# Mutations in a helical minibinder against Thermoprotei ubiquitin

Target, ubiquitin from Thermoprotei: MPIVKYIANLKTRVGVDQEKIEARTLREVISKVSEKVTDLVDFDGKTTGLYVILVNDVDHRLLGEEYILGDNDVITILPVIHGG

Starting binder, 63 residues: SSDDEDELYEELLEIFRRFLPKFREFMENNPNVSEEEIRILRETARPLRRILEEQEEARRRRQ

Here is the predicted structure of the unmutated complex.
Amino acid sequence: MPIVKYIANLKTRVGVDQEKIEARTLREVISKVSEKVTDLVDFDGKTTGLYVILVNDVDHRLLGEEYILGDNDVITILPVIHGG
Amino acid sequence: SSDDEDELYEELLEIFRRFLPKFREFMENNPNVSEEEIRILRETARPLRRILEEQEEARRRRQ
């Protein structure tokens, strides 16, 4: 199971700093996270661009939806925001 | 509080520090990198850099 790390205000919205998510593919992780982070994807299920999504520090768009995830994979989700 | 902002800054800085070597590694190991892939990497780097710059500016105003 991959680990998802939530950055900045996502920790409060989700209620945890990180969690293991039962998913085999990048598409599945994004789908499950979108249940908690509802603006992660649009109506078509495509990512909205409101977040940077990294898989082992690589932008998720370079890997593709069917990328296979394992127990050592870390997904970092960071809102694209102004300020702080 | 300033402790919360410093923690966020360190977290963002750590993400950026880990991202940059991966970017370089990708470019070095893939001599046929497409313009699309370069665009994606730049689009990732731009918001990360912007967030760090904004956090750094906020820290300076507190000091």

The target site combined a largely hydrophobic strand surface (I7, V52, L54, T76, L78, P79) with surrounding loop residues (A8, N56 to D59, V80, H82) and helical K11, R61 and L62. The binder addressed it with two helices.

Nothing was assayed, and all structures and effects on binding came from computational prediction. Each design was made by mutating the parent, the best binder up to that point, and was compared with it.

## The rim and centre of the interface

The first design carried E54I, late in binder helix 2, where the glutamate only grazed target I81. Predicted binding was level with the parent's. The isoleucine also just grazed I81, probably too far out for its hydrophobicity to count, and the parent was kept.

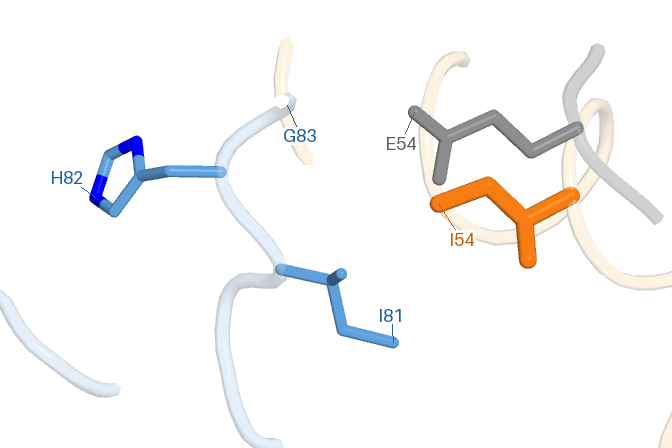
E54I near target I81, H82 and G83, with the old side chain in gray, the new one in orange and target residues in blue. Dashes in these pictures mark polar contacts in a single prediction; the discussion ignores those that don't recur across predictions.

In L12Q/L41V/E43F, the mutations replaced binder L12, which lay against target L78; L41, which lay against target L62; and E43, which formed a salt bridge with target R61. The combination was predicted to be highly detrimental to binding. No reliable bound pose emerged, so the damage could not be traced to any one mutation, and none was kept.

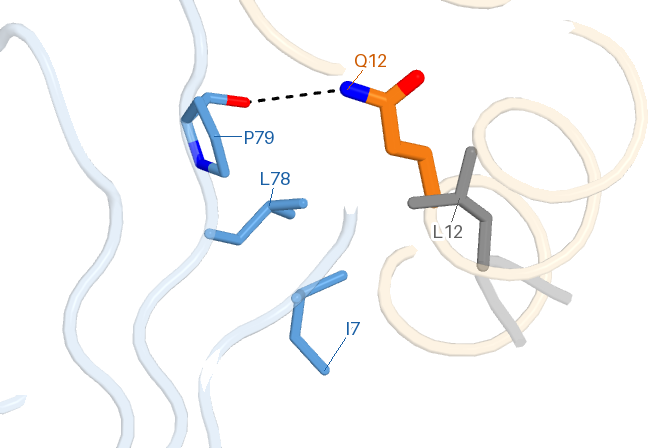
L12Q beside target I7, L78 and P79.

T44E replaced the helix 2 threonine that hydrogen-bonded to target D59. Once it was introduced, the modelled interaction weakened sharply, and the binder could not be placed with confidence. Glutamate is longer than threonine and lacks its hydroxyl donor, so it probably traded a hydrogen bond for crowding and repulsion beside the aspartate. T44 was retained.

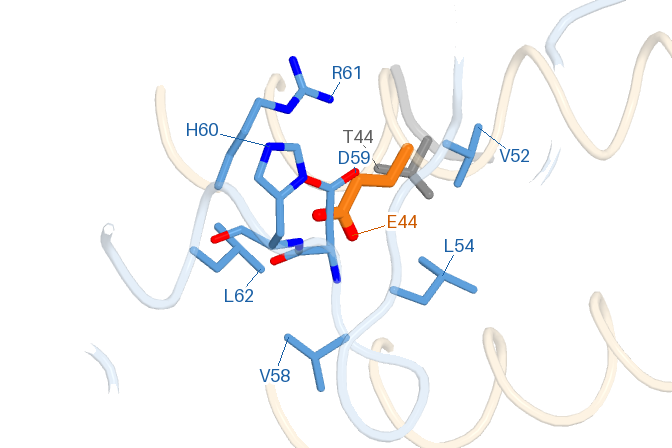
T44E laid onto the parent's pose, among target V52, L54 and V58 to L62.

E11N/R18E/I51Y altered both helices. Binder E11 had contacted target I7 and paired with K11, R18 had paired with target D57, and I51 had brushed target L78, P79 and I81. The variant was predicted to be far inferior to the parent and was dropped. It gave no trustworthy pose. Placing an acid opposite D57 was a plausible cause, although R18E was never tested alone.

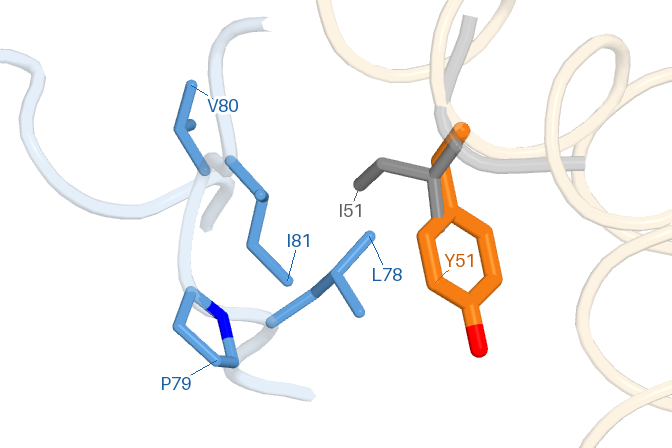
I51Y next to target L78, P79, V80 and I81.

## The R61–L62 helix and outlying positions

L41Q put a polar side chain in place of the helix 2 leucine that rested on target L62. Predicted binding surpassed that of the parent. The glutamine still rested on L62, and binder I51 gained contact with target V80. An amide may suit a position where the leucine of the target adjoins its polar D59, though the contacts did not settle this. The design became the parent.

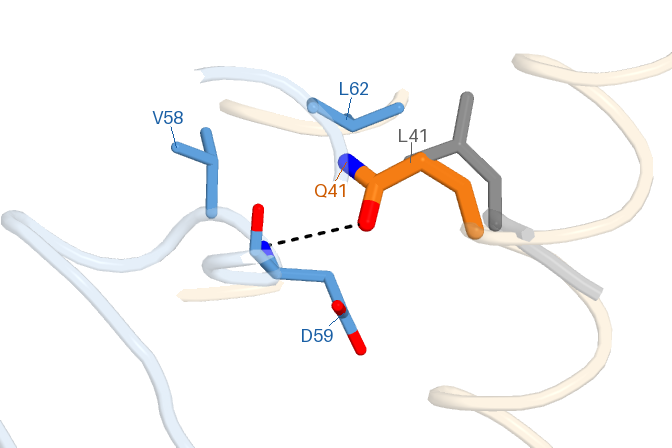
L41Q with target V58, D59 and L62.

L12S/E54R changed two residues that made only slight contact in this parent, binder L12 with target I7 and L78, and binder E54 with target I81. With the pair introduced, computed affinity fell. S12 barely reached L78, and R54 skimmed I81 and H82. Binder I51 shifted from target V80 to I81, while binder E7 formed a salt bridge with target K11. Losing leucine's bulk near the hydrophobic strands may have been the cost, but that was not isolated. The pair was discarded.

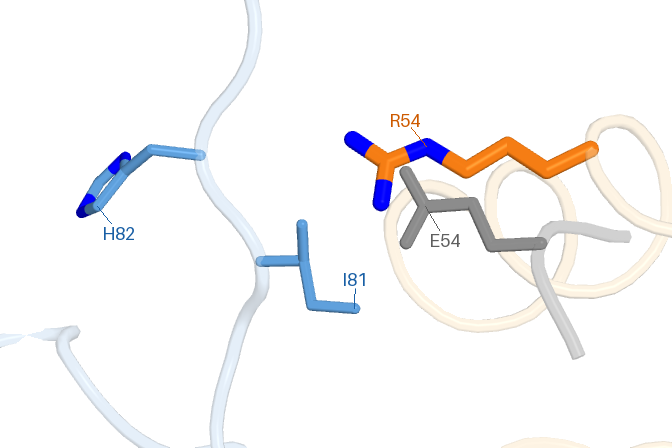
E54R near target I81 and H82.

E37D shortened an acidic helix 2 residue that lay against target L62. Predicted binding went up substantially. D37 kept that contact, and the binder made new ones with the target: F19 with L54, F23 with L62 and T44 with V52. Binder I15 left target T76, and Q41 left L62. Since the charge was unchanged, the shorter side chain probably let the helices settle better onto the hydrophobic surface. This design became the parent.

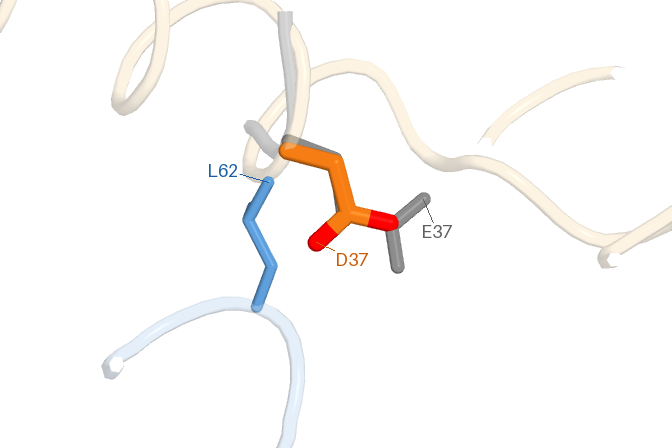
E37D against target L62.

F23S removed the helix 1 ring that had just come to rest on target L62. The mutation was predicted to be detrimental to binding. Serine made no lasting contact with the target, although binder I15 regained target T76. The small polar residue probably left L62 less covered and may have loosened packing between the binder's helices. F23 stayed.

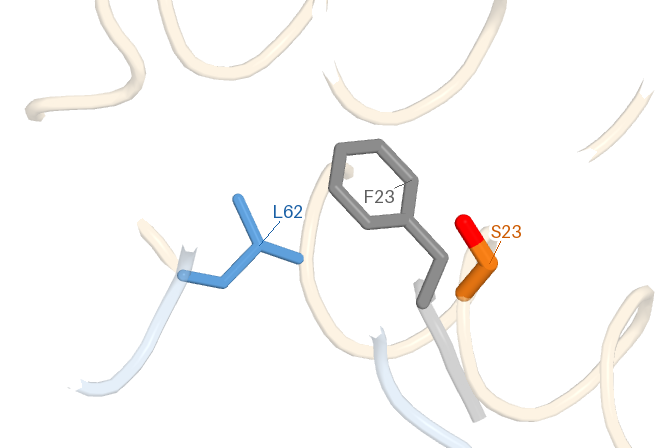
F23S and target L62.

E43L replaced the binder glutamate that paired with target R61. The modelled interaction weakened greatly. Leucine hardly touched R61, and on target L62, binder Q41 regained contact while F23 lost it. A neutral, hydrophobic residue was presumably a poor neighbour for the positive arginine, and the mutation was not kept.

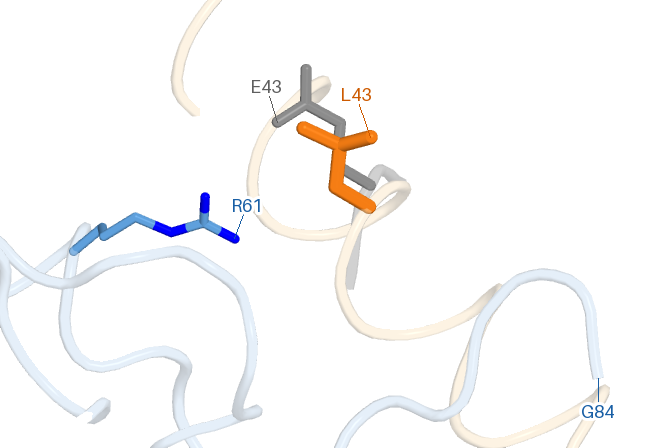
L43 in place of E43, with target R61 and G84.

F26I/P47T changed binder F26, which lay on target L62, and P47, which lay on target V80. The pair made the binder superior to the parent in predicted binding. I26 contacted target V58, and T47 stayed on V80. Binder Q41 returned to L62 and hydrogen-bonded to the backbone of target D59, and I15 again met target T76, while the F23–L62 and T44–V52 contacts were lost. Removing a proline may have relaxed helix 2, but the two effects could not be separated. Both mutations were carried forward.

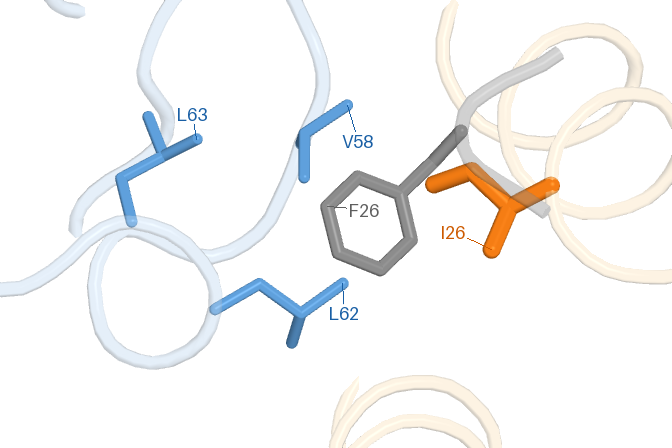
F26I beside target V58, L62 and L63.

E43D/E54K shortened the binder acid paired with target R61 and reversed the charge of a residue that brushed target I81 and H82. Predicted binding resembled that of the parent, which was kept. D43 only grazed R61, and K54 made no stable contact. Set against E43L, this suggested that a negative charge near R61 mattered more than a close salt bridge.

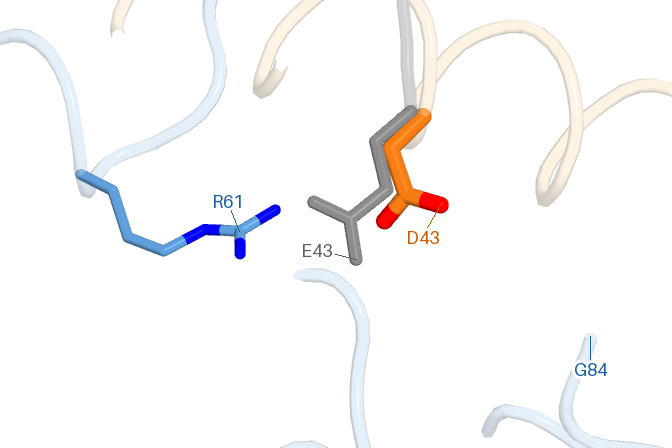
E43D with target R61 and G84.

P21R/I26W/R62A mutated binder I26, which touched target V58, along with binder P21 and R62, neither of which held a target contact. Computed affinity rose. W26 lay against target L62, whereas R21 and A62 remained clear of the target. The large ring may have covered L62 well, and replacing the proline may have steadied helix 1, but no design distinguished these explanations. All three mutations passed into the new parent.

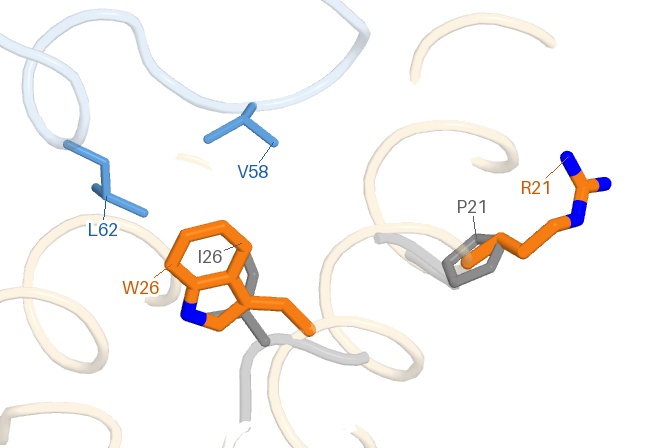
I26W and P21R, shown with target V58 and L62.

## The strand surface and the V80 loop

E11L/I51L replaced binder E11, which contacted target I7 and paired with K11, and binder I51, which rested on target V80. Predicted binding was essentially flat. L11 kept the I7 contact without the salt bridge, and L51 moved to target H82. Binder I15 gained target L78, T47 took over from L48 on target V52, and R50 hydrogen-bonded to the V80 backbone. Gains and losses may have cancelled, and the parent was retained.

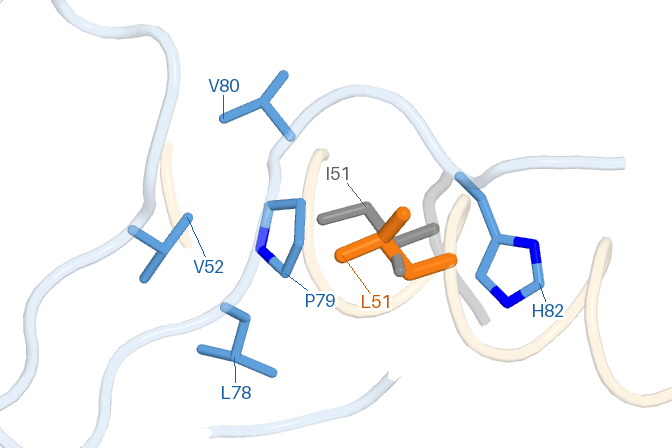
I51L among target V52, L78, P79, V80 and H82.

L8S/L12E/I15Y altered the hydrophobic face of helix 1, where L8 lay on target A8, L12 brushed target I7 and L78, and I15 lay on I7. The set was predicted to be strongly detrimental to binding and was dropped. S8 scarcely reached A8, E12 contacted I7 and hydrogen-bonded to the A8 backbone, and Y15 lay on target T76. The new hydrogen bond apparently could not repay the combined cost of putting more polar side chains against a hydrophobic surface.

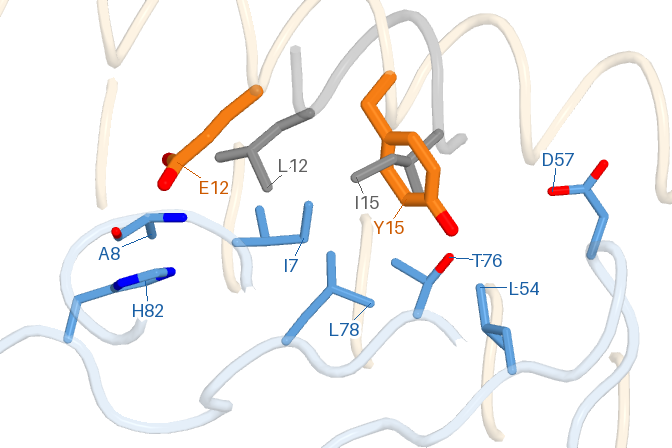
I15Y and L12E with target I7, A8, L54, D57, T76, L78 and H82.

R50K exchanged one basic residue for another at a helix 2 position that just reached target V80. The modelled interaction persisted almost unaltered. Lysine made no steady contact, suggesting that the arginine's light touch had contributed little. The parent was unchanged.

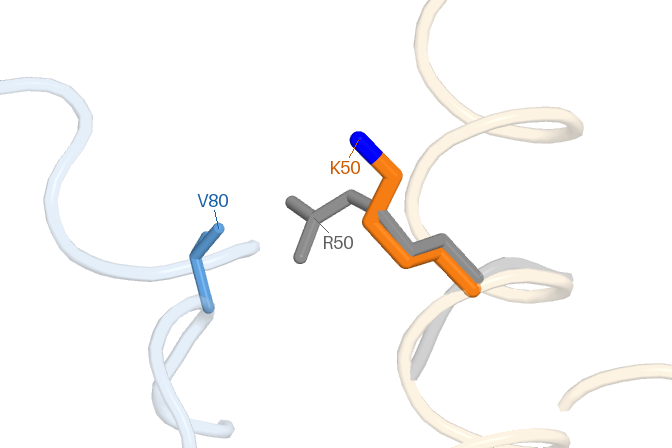
R50K near target V80.

E11F/D37E/E43Y changed three binder acids: E11, which met target I7 and K11; D37, on target L62; and E43, paired with target R61. In predicted binding, the variant was inferior to the parent and was set aside. F11 and E37 stayed on I7 and L62, respectively, but Y43 only brushed R61. The salt bridges to K11 and R61 disappeared, as did the hydrogen bond from binder Q41 to target D59. The earlier single mutations pointed to positions 37 and 43 as likely contributors.

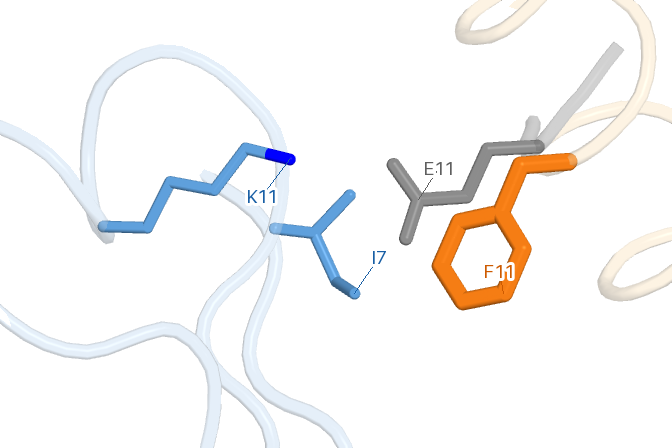
E11F beside target I7 and K11.

R50L placed a hydrophobic residue where the binder arginine skimmed target V80. Predicted binding again resembled that of the parent, which was kept. Leucine found no lasting contact either, consistent with a position outside the working interface.

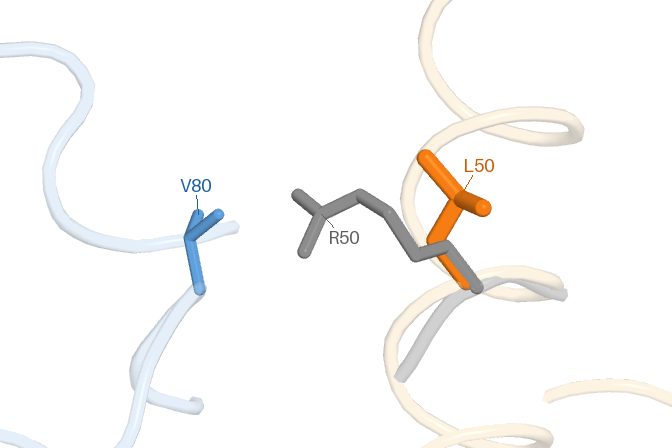
R50L near target V80.

## What the target favors

The best design came from P21R/I26W/R62A and, relative to the start, carried P21R/F26W/E37D/L41Q/P47T/R62A. Its interface was modelled with confidence, and its predicted binding was far better than that of the starting binder.

Best binder: SSDDEDELYEELLEIFRRFLRKFREWMENNPNVSEEDIRIQRETARTLRRILEEQEEARRRAQ

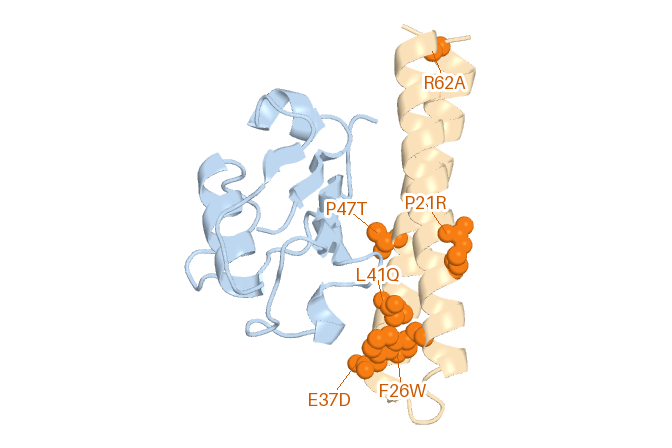
The final complex, with the target in pale blue, the binder in pale orange and side chains that differ from the start as orange spheres.

The predictions favored a hydrophobic centre, with binder L8, I15, F19, L48 and I51 covering target A8, I7, L54, V52, L78 and V80. Around target L62, they favored the short acid D37 and the amide Q41, each supported by a single mutation, in a setting that included I40, F23 and W26. Evidence for W26, T47 and removal of the prolines came only from combined mutations.

Along the target's charged edge, the models favored a small hydrogen-bond donor at binder position 44 for D59 and an acid at 43 for R61. A base at 18 facing D57 was also retained, on less direct evidence. Positions 50 and 54 appeared tolerant, and the salt bridge from E11 to target K11 could be lost in at least one combination without predicted cost.

The predictions argued against glutamate at 44, an uncharged hydrophobic residue at 43, serine at 23, and making the binder's 8, 12 and 15 face more polar.